Minibinder substitutions against a replication protein O domain

The target was a Bacillota protein containing a bacteriophage lambda replication protein O N-terminal domain, and the sequence used may represent a single domain.

Target sequence: MSKACITPVFQRQMEQMRNIKDLIFDNDAMGELPPLTRLLFAGLWTMVDDKGRMEDNPRKIKKVIMGFDDVSAGQVNEMLQSLHDRRFIVRYSVNGSSYIQVNNFSKYRNRQLYRRCSQIPAPEFQ

Starting 63-residue minibinder: QEFSREEVRRMGEELKREVNRKKKKDITRVVFVKADPDRGRLSAILEDKNGDLYLVFRRLEPQ

Backbone model:
Amino acid sequence: MSKACITPVFQRQMEQMRNIKDLIFDNDAMGELPPLTRLLFAGLWTMVDDKGRMEDNPRKIKKVIMGFDDVSAGQVNEMLQSLHDRRFIVRYSVNGSSYIQVNNFSKYRNRQLYRRCSQIPAPEFQ
Amino acid sequence: QEFSREEVRRMGEELKREVNRKKKKDITRVVFVKADPDRGRLSAILEDKNGDLYLVFRRLEPQ
């Protein structure tokens, strides 16, 4: 039961476009991300729910975002860890399941584009 | 209902042309495009002539 996650009743805007560097503006270390790591971060935005959360599954993430690139799932895992270390995301576990939280997601999301309530628990203090 | 790879590719190319026309951009490549019918959303990453990447979402209309 997700009382705080009511489907928005107002759907005025049907599309959104933004430069990826604007999504990472809040962290001074961001300008030095390798190009593929920046692409991966942008791709996570296409996979997360309305709270910016998703399953942490590098094999699935590779297939969805970089399936035709010469990049292994192990390399995707390394790039995810780099994003975590630089605080663009949080990789965390709850009850044995692994998840990703995109940091500052609520600050930058368009609520009208994310219509389903999250079923993924928030990161805990770890 | 899923879309074929060819349908999604065409959606990405159409999106690129529309963005260039309506938003006055110099998009040169569709880096990534994904259709998500369950969410009613087309998602794309577009690259311009300067190498800048843009995240684009568009609503999918049911057929």
């Amino acid at each position: 039961m997700s009382k705080a996650c009511i489907t928005p009743v107002f759907q005025r805007q049907m599309e959104q476009m933004r430069n990826i560097k604007d999504l990472i503006f809040d962290n001074d270390a961001m300008g030095e991300l390798p190009p593929l790591t920046r692409l991966l971060f942008a791709g996570l935005w296409t996979m997360v729910d309305d709270k910016g959360r998703m399953e942490d599954n590098p094999r699935k993430i590779k297939k969805v975002i970089m399936g035709f690139d010469d990049v292994s799932a192990g390399q995707v895992n390394e790039m995810l860890q780099s994003l975590h270390d630089r605080r663009f995301i949080v990789r965390y576990s709850v009850n044995g399941s692994s998840y990703i939280q995109v940091n500052n997601f609520s600050k930058y999301r368009n609520r009208q584009l994310y219509r389903r309530c999250s079923q993924i628990p928030a990161p805990e203090f770890q | 209902q899923e879309f074929s790879r060819e349908e999604v590719r065409r959606m990405g190319e159409e999106l690129k042309r529309e963005v260039n026309r309506k938003k006055k951009k110099d998009i040169t490549r569709v880096v990534f495009v994904k259709a998500d019918p369950d969410r009613g959303r087309l998602s794309a990453i577009l690259e311009d002539k300067n190498g800048d990447l843009y995240l684009v979402f568009r609503r999918l209309e049911p057929q």

The site combined an exposed strand with a neighbouring helical surface. The binder's third strand paired with the backbone of target Q16, R18 and I20, while its first two strands covered target L39, A42, T46, V64 and I65. All structures and binding outcomes were computed, not measured.

1. I27K/F32I/K34A/L53I scored below the starting design. On the binder's first strand, A34 lost lysine's hydrogen bond to the target T46 backbone, and I32 left target T46 and V64 for L39, G43 and F68. Binder I53 preserved the strand pairing. A looser hold around target T46 may have contributed.

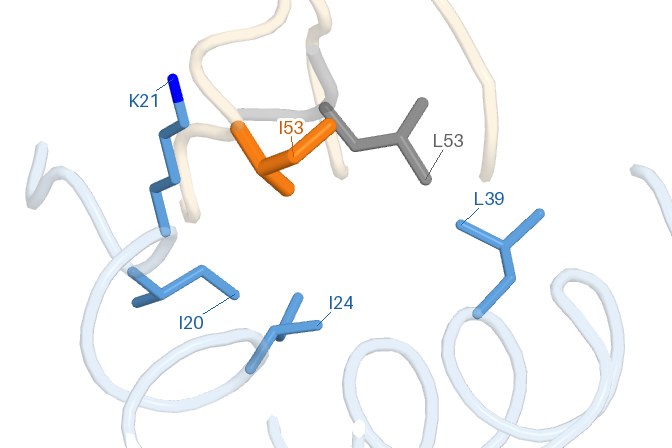
Binder L53I beside target I20 and I24, with the old side chain gray, the new one orange and target residues blue. Dashes in these pictures mark polar contacts in a single prediction; the text goes by what most predictions agree on, which may be fewer bonds.

2. Predicted affinity fell with F32W/R59S. Binder F32 had rested against target T46, V64 and I65, and binder R59 had hydrogen-bonded to target Q11. The variant could not be placed reliably, so crowding by the larger tryptophan remained a guess.

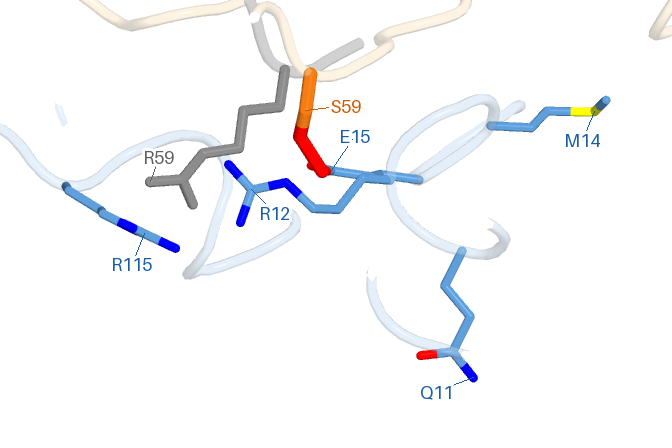
Binder R59S with target Q11, E15 and R115.

3. R39V/R41I/Y54T/R59D scored far below the start, and its binding mode was uncertain. It removed arginines that had bonded to the backbone of target T46, M47, V48 and L113, along with the ring covering target M17, R18 and N19. The individual costs could not be separated.

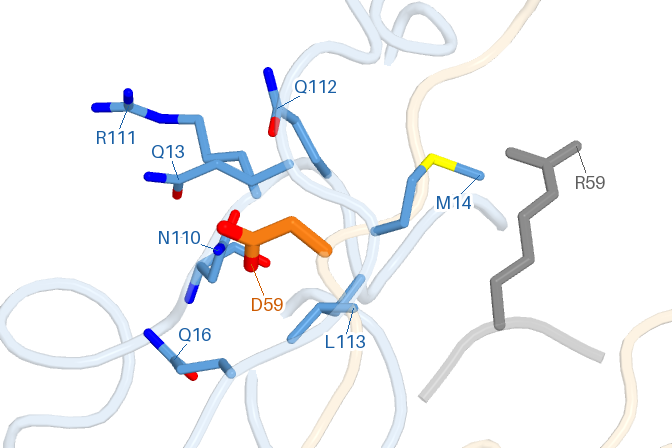
Binder R59D, overlaid on the earlier pose, near target Q13, Q16 and R111.

4. R39K/R58F left predicted affinity essentially unchanged and was not kept. Binder loop residue K39 lost the hydrogen bonds to target M47 and V48, while third-strand F58 exchanged a salt bridge with target E15 for packing against R12, Q13 and M14. New salt bridges from the binder helix to target R12 may have offset the losses.

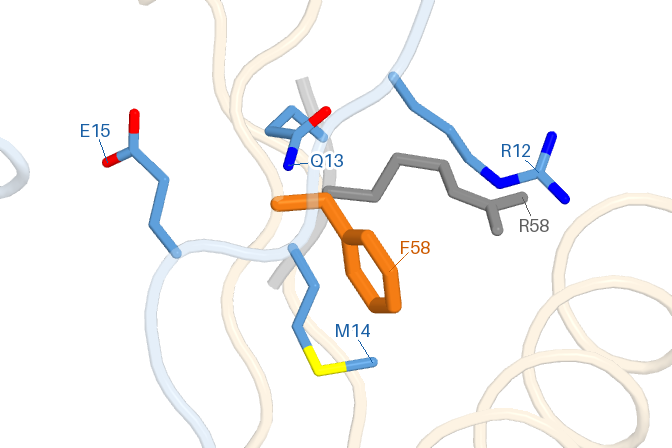
Binder R58F with target R12, Q13, M14 and E15.

5. R5E/R41Y/I45Q/L55K was expected to reduce affinity sharply. No dependable pose emerged, but binder I45 had lain against target L39 and A42, and binder L55 against target W45. Burying polar or charged groups on that nonpolar surface was plausibly costly.

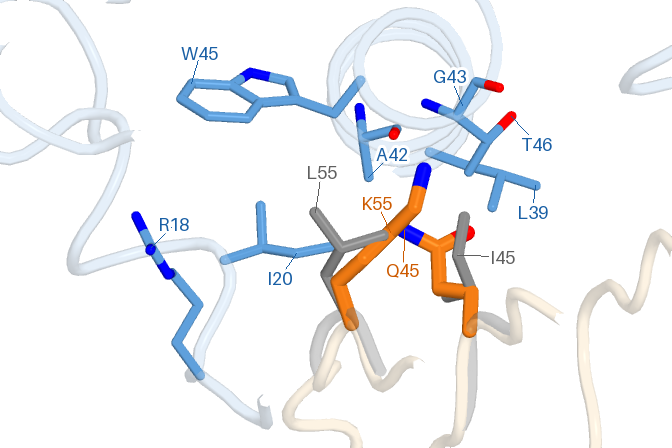
Binder L55K/I45Q, overlaid on the earlier pose, with target L39, A42 and W45.

6. F32I/R41M/I45V/R59K scored level with the start, which remained the running best. Binder I32 and V45 kept part of the original packing, and M41 leaned on target L113 in place of arginine's hydrogen bonds. Binder K59 lost the bond to target Q11. Those arginine bonds thus appeared dispensable in this combination.

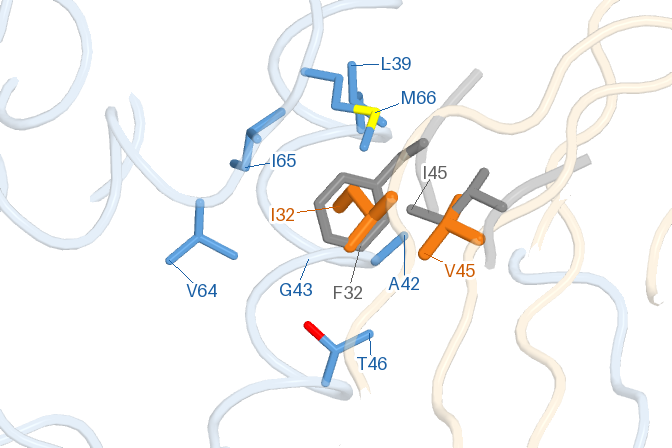
Binder F32I/I45V with target A42, T46 and I65.

7. With V31A/Y54W, predicted affinity rose greatly, and the variant became the running best. Third-strand W54 covered target M17, R18 and N19 as tyrosine had, while first-strand A31 largely withdrew from target L39. The broader indole may have covered the target strand more fully, although neither substitution was tested alone.

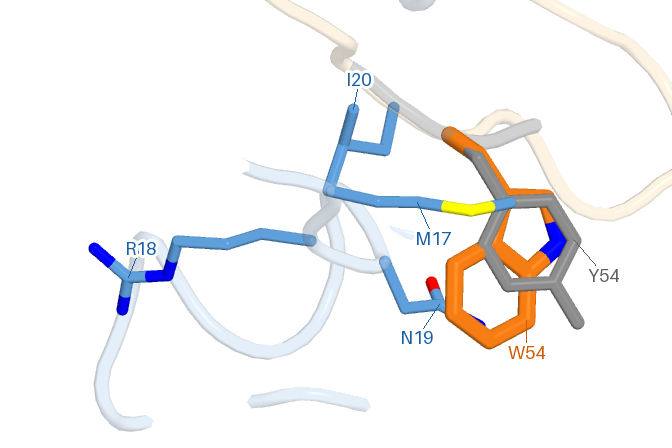
Binder Y54W with target M17, R18 and N19.

8. I27M/K34F scored far below the new running best and gave no trustworthy pose. Binder I27 had only grazed target M17, whereas binder K34 had hydrogen-bonded to target T46. A phenyl ring cannot make such bonds, making position 34 the likelier cause.

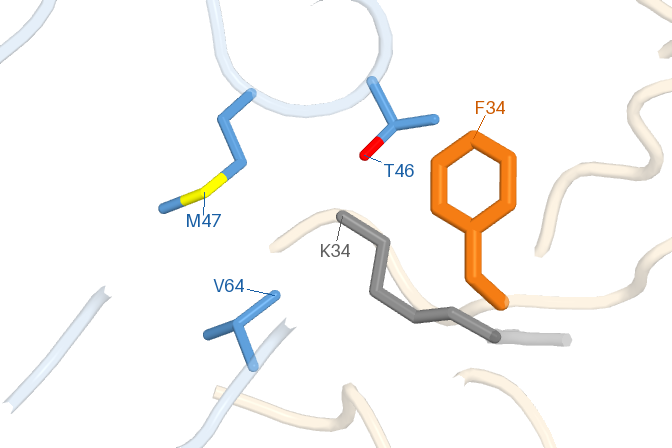
Binder K34F with target T46, M47 and V64.

9. K22R/K23R/S43A/R59P was expected to enhance affinity and was carried forward. Neither helix lysine had held a steady contact, but both arginines formed salt bridges with target E15, with binder R22 also reaching target M14 and binder R23 target M17. Binder A43 stayed against target T46, and P59 removed a positive charge near target R115. Better charge matching could explain the joint gain.

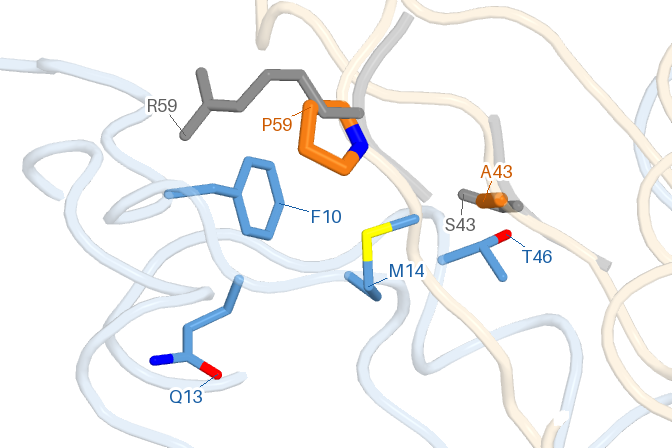
Binder R59P/S43A with target Q13, M14 and T46.

10. Predicted affinity fell steeply with L15M/R41Y/L53A/L55H. Strand pairing survived, but binder A53 no longer reached target R38 and L39, and H55 set a polar ring against target I20 and W45. Binder Y41 lost arginine's hydrogen bonds, and the helix, including M15, lost packing against target E15. Backbone pairing alone seemed insufficient.

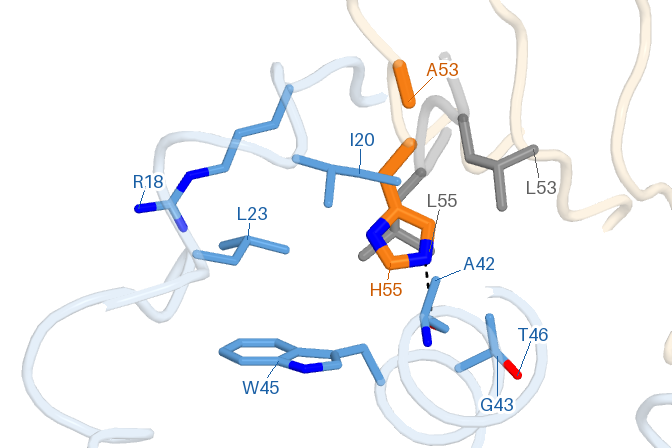
Binder L55H/L53A with target I20, A42 and W45.

11. K34H/D52E scored below the running best. Binder H34 retained the hydrogen bond to the target T46 backbone but shifted its packing to target V64. Third-strand E52 added a hydrogen bond to target N19 and a salt bridge with target K21. These contacts did not readily explain the decline.

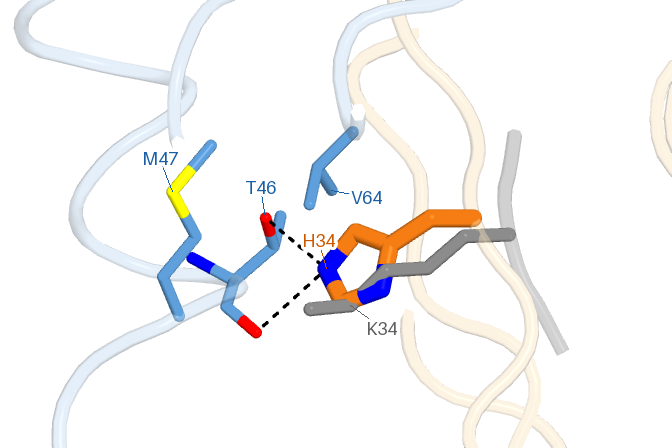
Binder K34H with target T46, M47 and V64.

12. R9M/L15K/R41L/I45T brought a large fall in predicted affinity. Second-strand T45 only brushed target L39 and A42, where isoleucine had packed, and binder L41 traded hydrogen bonds for packing. Binder K15 gained a salt bridge with target E15 as binder R22 lost its own. The smaller, polar threonine probably suited its patch poorly.

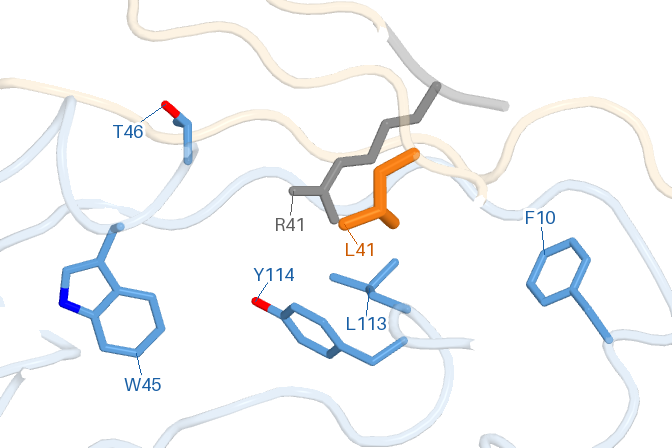
Binder R41L with target T46, L113 and Y114.

13. I27S/D52R was expected to reduce affinity substantially. Binder loop position 27 stayed out of contact, while R52 formed a salt bridge with target D26. The binder shifted, and its helix lost contacts with target E15 and M17, suggesting that the new pairing came at the expense of a better arrangement.

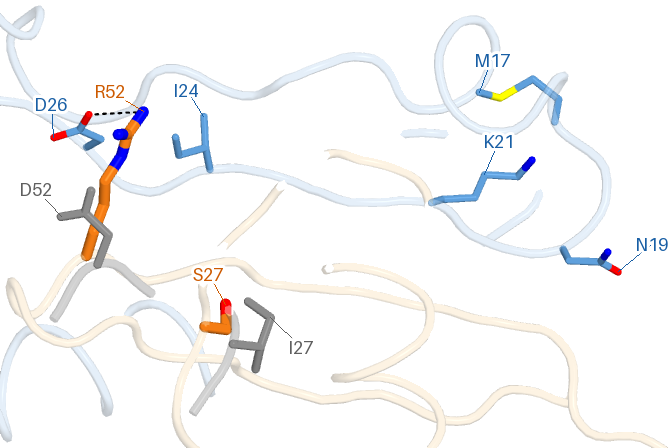
Binder D52R/I27S with target M17, K21 and D26.

14. L15K/F32M/A43E/I45T scored far below the running best, with no reliable placement. Binder F32, A43 and I45 had together covered the target surface around L39, A42 and T46. Adding a carboxylate and a hydroxyl there may have made that face harder to bury.

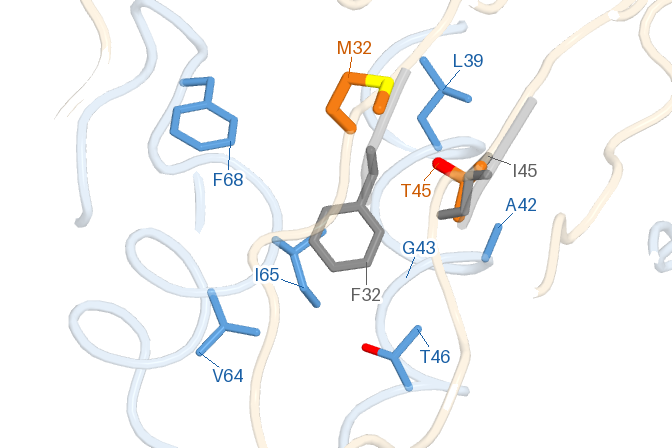
Binder F32M/I45T with target L39, A42, T46 and I65.

15. Predicted affinity fell with R9L/K34H. Binder helix position 9 had no lasting contact before or after, while H34 lost its hold on target T46 and merely skimmed V64. Together with variant 11, this suggested that histidine fitted less well than the long, flexible lysine.

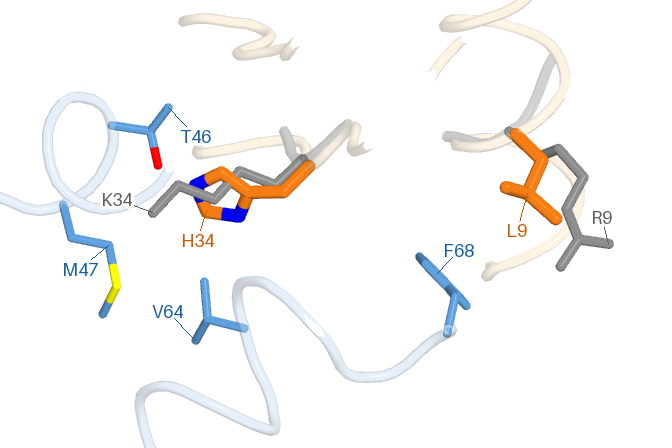
Binder K34H/R9L with target T46, V64 and F68.

16. K34Y/G40T/I45M/L55S scored far below the running best. Its pose was unresolved, but it had given up the lysine bonded to target T46 and the leucine against target W45, whose nonpolar bulk serine cannot supply. The two second-strand substitutions may also have contributed.

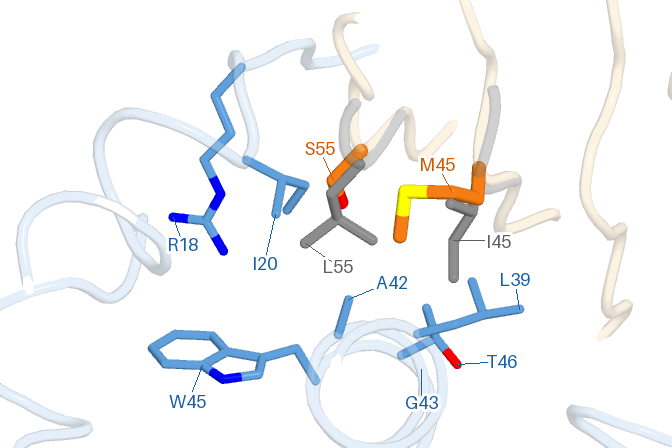
Binder L55S/I45M with target L39, A42 and W45.

The overall best was variant 9, which carried K22R/K23R/V31A/S43A/Y54W/R59P, scored far above the start and had a confidently predicted interface.

Final sequence: QEFSREEVRRMGEELKREVNRRRKKDITRVAFVKADPDRGRLAAILEDKNGDLWLVFRPLEPQ

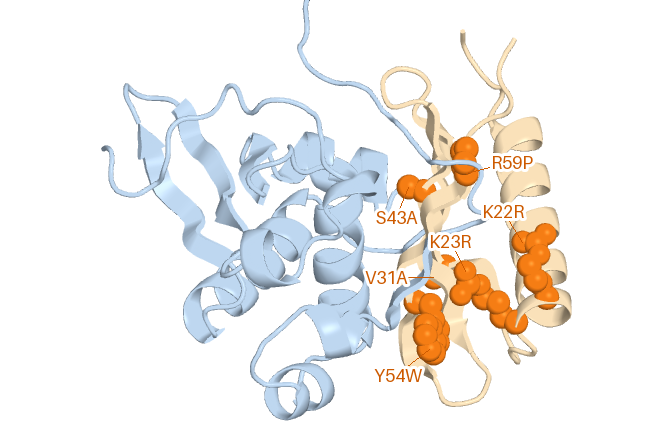
The final complex, with the target pale blue, the binder pale orange and side chains that differ from the start as orange spheres.

The predictions favored a binder strand paired through L53, L55 and F57 with target I20, R18 and Q16, and carrying large nonpolar side chains. Binder W54 over target M17, R18 and N19 was favored together with a small A31. So were helix arginines at binder 22 and 23 facing target E15, introduced alongside uncharged A43 and P59. Against the target helices, the preferred binder residues were lysine at 34 and hydrophobic side chains at 32 and 45. Binder arginines 39, 41 and 58 were replaceable in some combinations.

The predictions disfavored replacing binder K34, placing polar residues at binder 45 or 55, and changing binder D52 to glutamate or arginine, even though each added a salt bridge. Every variant combined substitutions, so these preferences at single positions remained inferences.